Q: The target is an HNH nuclease domain-containing protein from Lentisphaerota.

Target sequence: MTDNDDDMALADDGYFVPADEDHVRREKDKARELRRSQWWKNELGHGKCHYCGQRVPPKELTMDHIVPISRGGMSRKGNVVPCCKNCNTKKKYLLPVEWQDYLDHLGGKGSLREGDQA

Starting minibinder: QSERARIERLLTEYYQKARDLADDPKLRKLVEKLLRFIERAMRAPSTQRMRAYYINILHIIAELREEIEAAAQ

Computed backbone of the complex, before any changes:
């Protein structure tokens, strides 16, 4: 995140969500620390992909940023979820709305459609 | 479905759920901020501007999710 986030008004018709090199480096470092945390290990231990809901061995789950780091996302508990390989491949660096058709195909239980912390 | 329509549908769902949380004093400021951003997004003059609000809304939702988890501890 840059200096001007919570109160940011849209300045004009051209928008840029800040994700400069410093942001990416900082958030990747934070993600590494978060992966080592007991909290994240507990999240993996549920053995369930956040997006498709399928049970998957914890060692086959990865940390996925709901808002990708490259799109301005932060490495915080509210923005990271366990994700299976298939969903990760489909999502790549997309915002939730950008792959909503895939999530709807899974029966509508994607993170964005839940909005309620699933 | 257009991207705008997809975003509007999701924002409507978020708005409804957020209103249910407004009575919790610990969440009130974040919920009010979320509702304000959703209202601005729904009035955005272009899909590009609505998408920018949508990204900010996702950040607010991430904070709200954390506060809800902390309150449940």
């Amino acid at each position: 995140m840059t200096d001007n986030d919570d109160d940011m008004a849209l300045a004009d018709d051209g928008y840029f969500v800040p994700a400069d090199e410093d942001h990416v480096r900082r958030e990747k470092d934070k993600a590494r620390e978060l992966r080592r945390s007991q909290w994240w290990k507990n999240e993996l231990g549920h053995g369930k992909c956040h997006y498709c809901g399928q049970r998957v061995p914890p060692k086959e789950l990865t940390m996925d940023h709901i808002v990708p780091i490259s799109r301005g996302g932060m490495s915080r508990k509210g923005n990271v979820v366990p994700c299976c390989k298939n969903c990760n491949t489909k999502k790549k660096y997309l915002l939730p709305v950008e792959w909503q058709d895939y999530l709807d195909h899974l029966g509508g239980k994607g993170s964005l459609r839940e909005g309620d912390q699933a | 479905q257009s991207e705008r329509a997809r975003i509007e549908r999701l924002l409507t769902e978020y708005y409804q759920k957020a209103r249910d949380l407004a009575d919790d004093p610990k969440l009130r400021k974040l919920v009010e901020k979320l509702l304000r951003f959703i209202e601005r997004a729904m009035r955005a003059p272009s899909t590009q501007r609505m998408r920018a609000y949508y990204i900010n809304i996702l950040h607010i939702i991430a904070e709200l999710r954390e506060e809800i988890e902390a309150a449940a501890q």

A: All structures and outcomes here are computed, not measured, and real binding may differ.

Q: In the first trial, is complex formation predicted to be favoured or disfavoured by E13Y?

A: Favoured. The binder's E13, in helix 1, has no lasting contact, whereas tyrosine rests against target L112, plausibly burying nonpolar surface. The binder also repositions, bringing its Y54 against target L95 and its N56 against target Y15. This becomes the current lead.

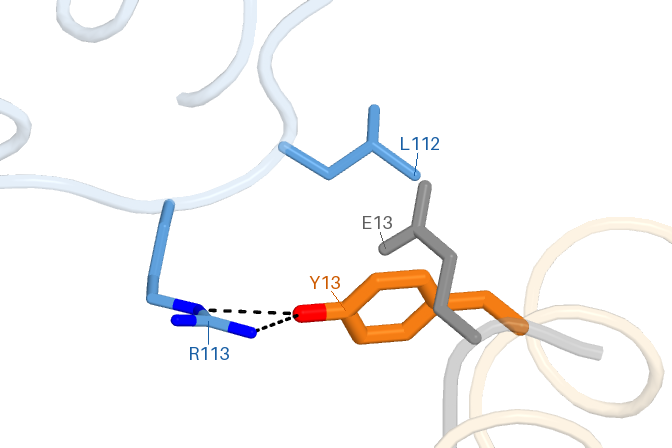
E13Y near target L112 and R113, with the old side chain gray, the new one orange and target residues blue. The close-ups each come from a single predicted structure, whose polar contacts are dashed; the discussion ignores those that don't recur across predictions.

Q: Is predicted binding stronger or weaker with R40N+R49Y?

A: Much weaker, with no reliable placement of the binder. R40 in helix 2 only grazes target D12, and R49 in helix 3 grazes target A9. Losing positive charge near this acidic stretch may matter, but neither mutation can be singled out.

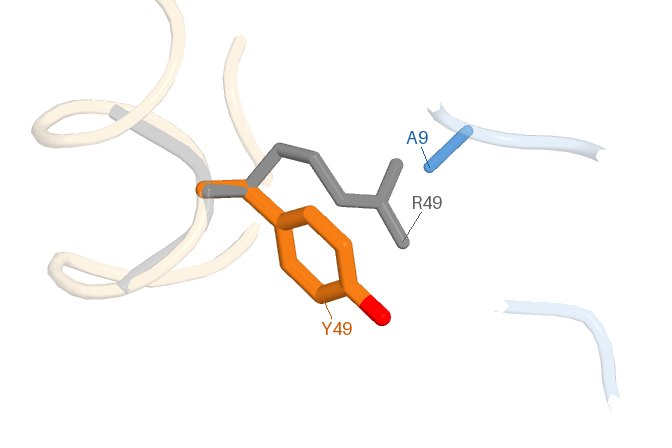
R49Y near target A9, overlaid on the earlier design's pose.

Q: Does E66R retain, exceed or fall short of the current lead's predicted binding?

A: It falls far short, and no convincing complex emerges. E66, in helix 3, lies along the target's R76, K77 and G78, forming a salt bridge with R76 and hydrogen bonds to the backbone of the other two. Arginine probably clashes with this positive loop.

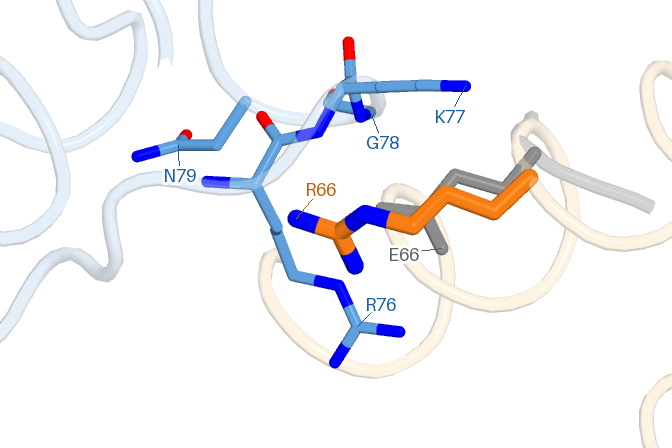
E66R overlaid on the earlier pose, beside target R76 through N79.

Q: Can you tell me whether H59N damages the modelled interface?

A: No, it likely benefits binding. In helix 3, histidine leans on target V17; the smaller asparagine instead hydrogen-bonds to the backbone of target G72, which may explain the gain. The binder moves, settling its E63 against target R76. H59N joins the current lead.

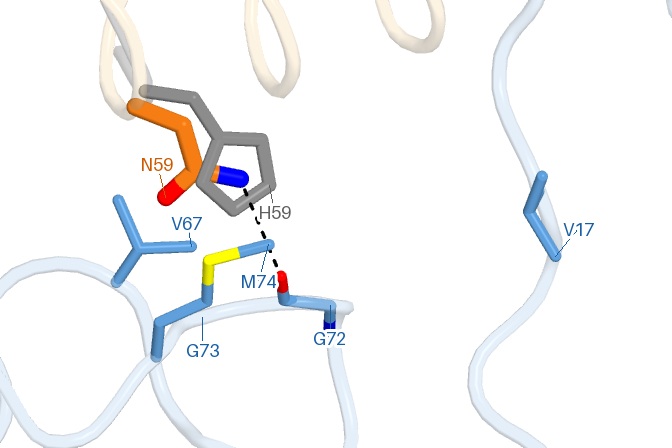
H59N among target V17, V67, G72, G73 and M74.

Q: Does E63K reduce predicted affinity?

A: Yes, it seems to decrease. E63, in helix 3, forms a salt bridge with target R76. Lysine still touches that arginine in an altered pose, but replaces the bridge with a pairing of like charges, a possible cost.

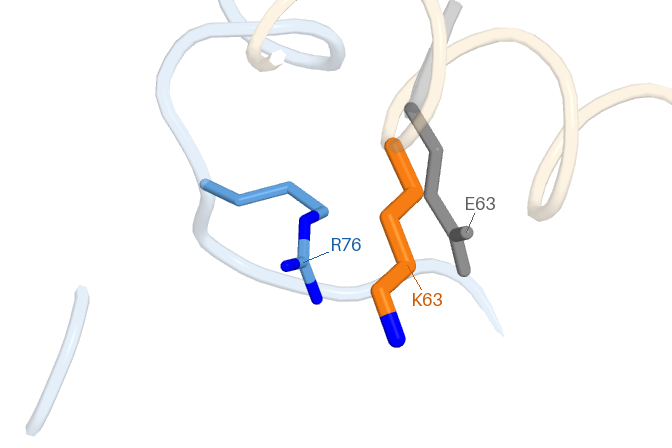
E63K beside target R76.

Q: Does Q48H+E66L favour or disfavour the predicted complex?

A: It strongly disfavours it, leaving the binder's position uncertain. Q48, in helix 3, has no consistent contact to lose, while leucine cannot reproduce E66's salt bridge and hydrogen bonds with the target's R76 loop. That makes E66L the likelier cause, though it isn't isolated.

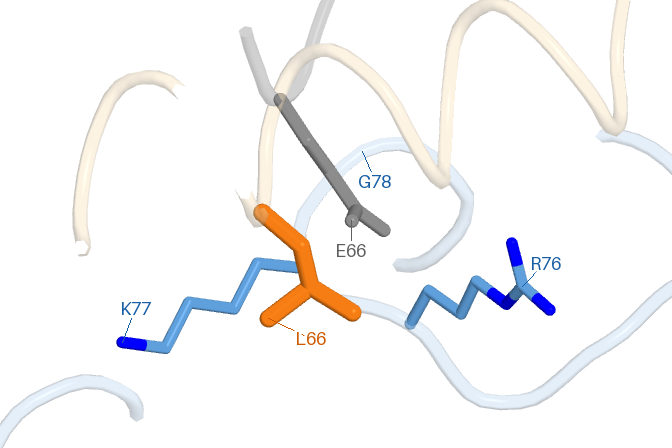
E66L beside target R76, K77 and G78.

Q: Which word suits the expected binding with A52W, stronger or weaker?

A: Neither; about equal. Alanine in helix 3 touches target F16, and tryptophan keeps that contact while reaching target D6 and D7. There seems to be room for bulk without any reward, so the current lead keeps alanine.

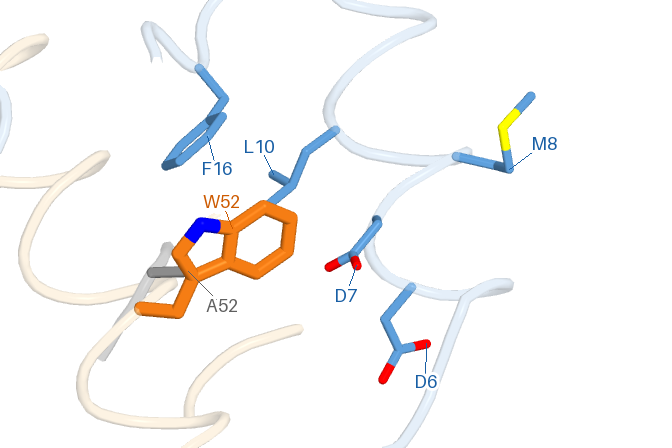
A52W near target D6, D7 and F16.

Q: How does predicted binding with Y13N+I61L compare with the current lead's?

A: It falls far short. The binder's Y13 now just brushes target E114, and I61 in helix 3 sits against target A118. Both contacts vanish as the binder moves. Its hold on the target's C-terminal tail may matter, but the mutations' shares are unknown.

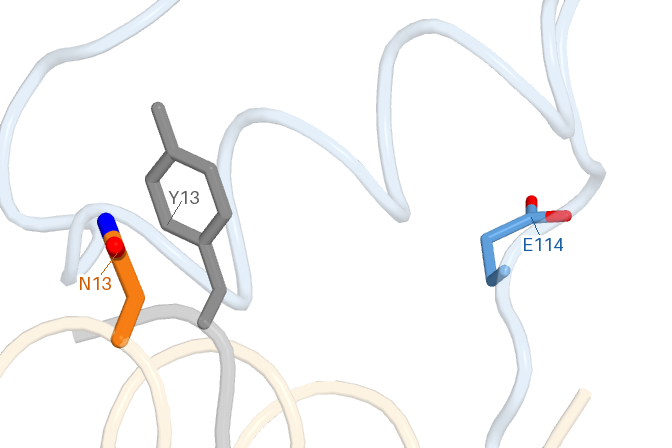
Y13N near target E114.

Q: Is P45M expected to damage the interface?

A: Yes, binding likely suffers badly. Neither side chain at this binder loop position makes a lasting contact, so contacts don't explain it. Proline's rigidity might help shape the loop before helix 3.

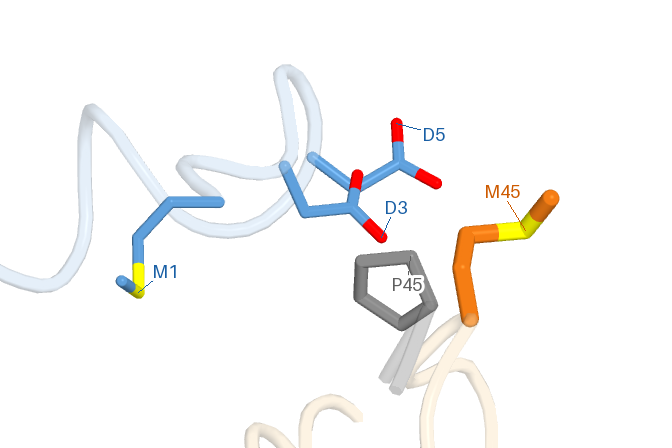
P45M with target M1, D3 and D5.

Q: Does Y54R lower the computed affinity?

A: Yes, sharply, and the binder finds no dependable pose. Y54, in helix 3, lies against target L95 and V97 and hydrogen-bonds to the V97 backbone. A flexible, charged arginine is probably a poor substitute for an aromatic ring on that nonpolar patch.

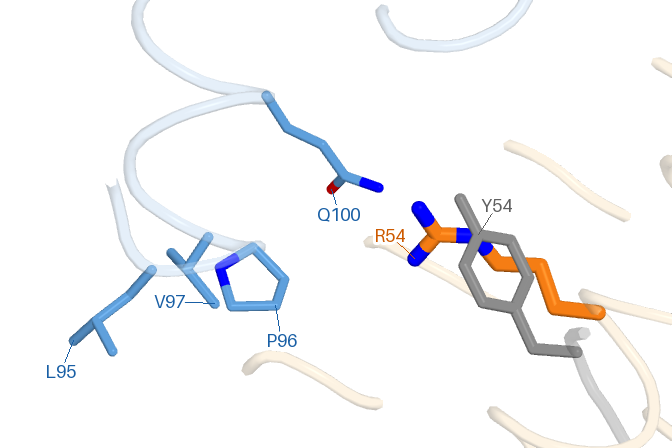
Y54R beside target L95, P96, V97 and Q100.

Q: Is complex formation predicted to be helped or hindered by E63D?

A: Greatly hindered. Aspartate keeps the salt bridge to target R76 but loses glutamate's snug contact with it, and the binder moves. Charge alone appears insufficient; the side chain's reach may count too.

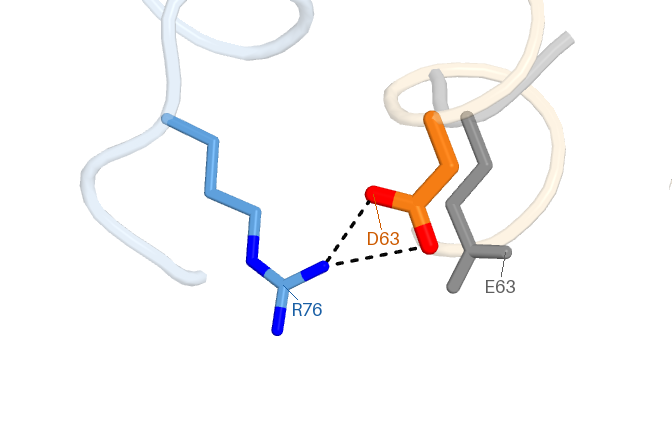
E63D next to target R76.

Q: Should we expect stronger or weaker binding from R6K+I7V?

A: Much weaker. In helix 1, R6 forms a salt bridge with target D101, and I7 touches target V97. Lysine loses the bridge and only skims V97, while the shorter valine loses contact. The binder shifts, and its R65 stops nestling against target G78. Either conservative mutation could be responsible.

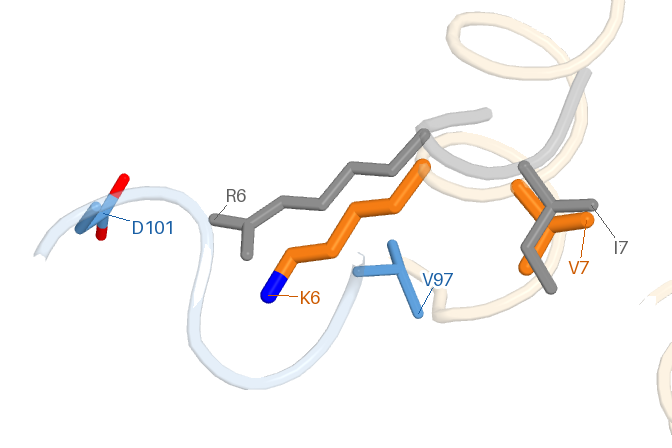
R6K+I7V near target V97 and D101.

Q: Does E63M match, exceed or fall short of the current lead's modelled binding?

A: It falls far short. Methionine stays against target R76 in a changed pose, without the salt bridge. That loss can't be the whole explanation, since aspartate keeps the bridge and also fares badly, while lysine loses it and suffers less.

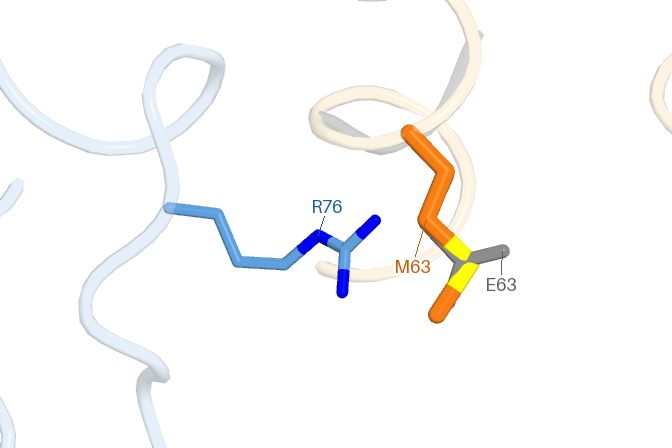
E63M alongside target R76.

Q: Would E66F harm the predicted interface?

A: Yes, binding likely suffers severely, with no trustworthy arrangement of the pair. Phenylalanine offers neither a charge for target R76 nor hydrogen-bond acceptors for the K77 and G78 backbone, so bulk apparently cannot replace the carboxylate.

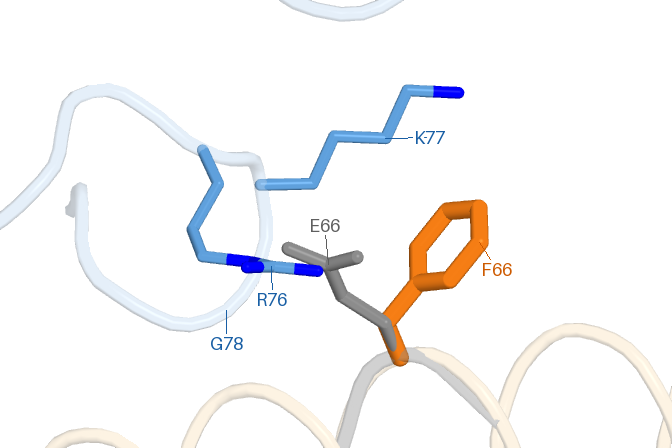
E66F overlaid on the earlier pose, near target R76, K77 and G78.

Q: Does E66S reduce the expected affinity?

A: Yes, it seems to drop steeply. Of glutamate's contacts, serine keeps only the hydrogen bond to the target's G78 backbone. The binder slides, bringing its A62 against target R76, but a small neutral hydroxyl appears inadequate here.

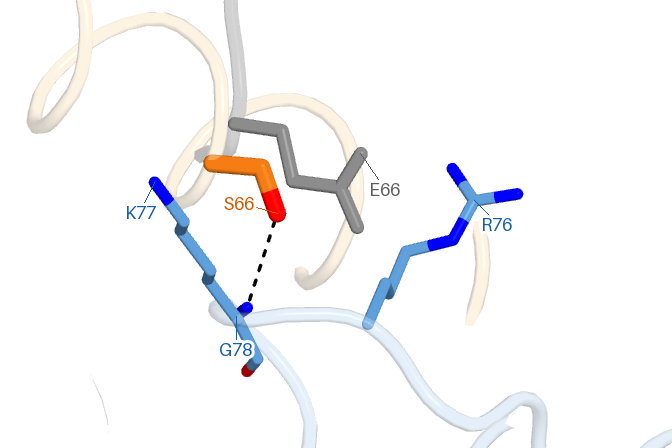
E66S facing target R76, K77 and G78.

Q: Is the modelled complex favoured or disfavoured by L10A+R49A?

A: Favoured. The binder's L10, in helix 1, rests on target V97, and its R49 on target M8. A10 only grazes target V97 and R113, A49 has no stable contact, and binder R65 eases away from target G78. Lost contacts don't explain a gain, though less bulk may allow better seating. Both mutations enter the current lead, with neither credited alone.

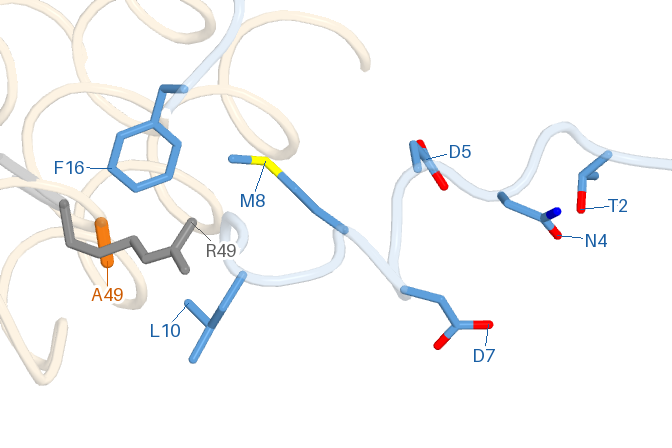
R49A near target D5, D7, M8, L10 and F16.

Q: Is binding predicted to be stronger or weaker with E66D?

A: Neither; about equal. Aspartate keeps the target R76 salt bridge and G78 hydrogen bond, suggesting the carboxylate is what matters, though it loses K77. As the binder adjusts, its A62, R65 and E69 gain contacts with target R76, G78 and W39 respectively, and its A52 leaves target F16. The current lead keeps glutamate.

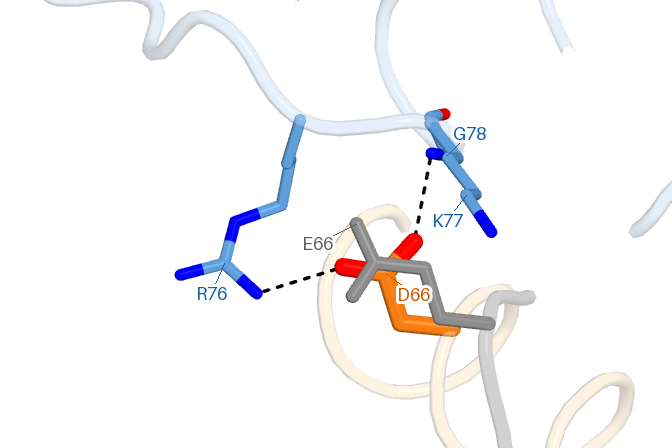
E66D beside target R76, K77 and G78.

Q: Does A10D+Q48V retain, exceed or fall short of the current lead's computed binding?

A: It falls far short. The binder's A10 lightly touches target V97 and R113, and its Q48 skims target G14 and Y15; neither replacement holds a contact. In the new pose, binder R6 and R65 draw closer to target D101 and G78 respectively, while E66 loosens against G78. A charge near nonpolar V97 could be costly, but valine, which suits helices poorly, may contribute.

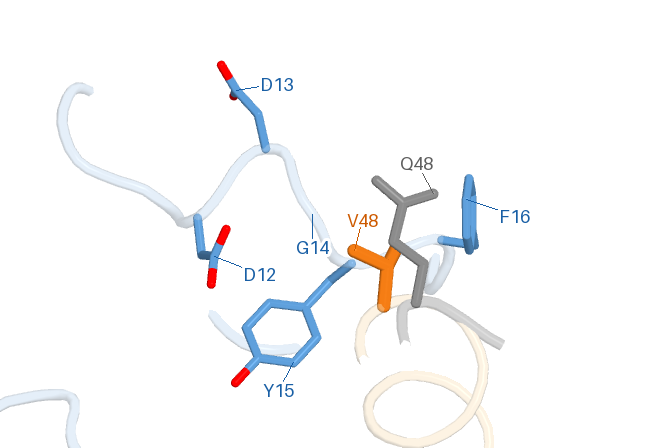
Q48V near target D12 through F16.

Q: Does E63L damage the predicted interface?

A: No, binding likely holds. In the current lead, E63 touches target R76 without a salt bridge, so there may be less to lose than before. Leucine keeps that contact and adds target Y15, while repositioning brings binder K33 to target D13 and Y15. With no clear gain, glutamate stays.

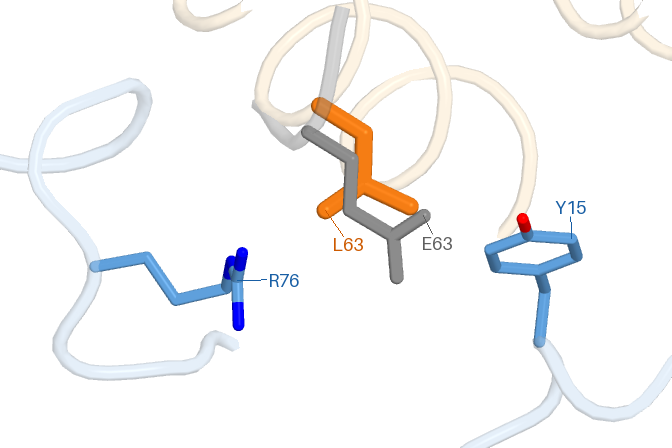
E63L with target Y15 and R76.

Q: Which design is best overall?

A: The one carrying L10A+E13Y+R49A+H59N. Its predicted binding is far better than the starting design's, and its interface is modelled with confidence.

Final sequence: QSERARIERALTYYYQKARDLADDPKLRKLVEKLLRFIERAMRAPSTQAMRAYYINILNIIAELREEIEAAAQ

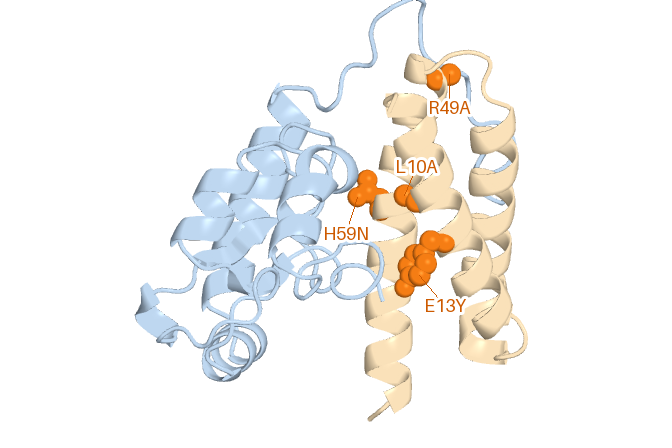
The whole final complex, target pale blue and binder pale orange, with side chains that differ from the start as orange spheres.

Q: What does this target want from a binder?

A: The predictions favour an interface carried mainly by helix 3. Binder position 66 wants glutamate or aspartate, pairing with target R76 and the neighbouring backbone. Position 54 favours tyrosine against target L95 and V97, and position 59 favours asparagine, bonding to the G72 backbone. Binder I55 and L58 add nonpolar contacts with target L95, P96 and V67, though neither is varied.

In helix 1, the predictions favour tyrosine at 13, which ends up against target R113. They also support keeping binder R6, paired with target D101, along with I7 and I61, and alanines at 10 and 49, although that evidence comes from paired mutations.

They argue against positive or neutral side chains at 66, arginine at 54, and methionine in place of the loop's P45. At 63, glutamate is the safest choice: lysine, aspartate and methionine all lose ground, while leucine is tolerated in the final design. Extra contacts alone, as with tryptophan at 52, need not improve predicted binding.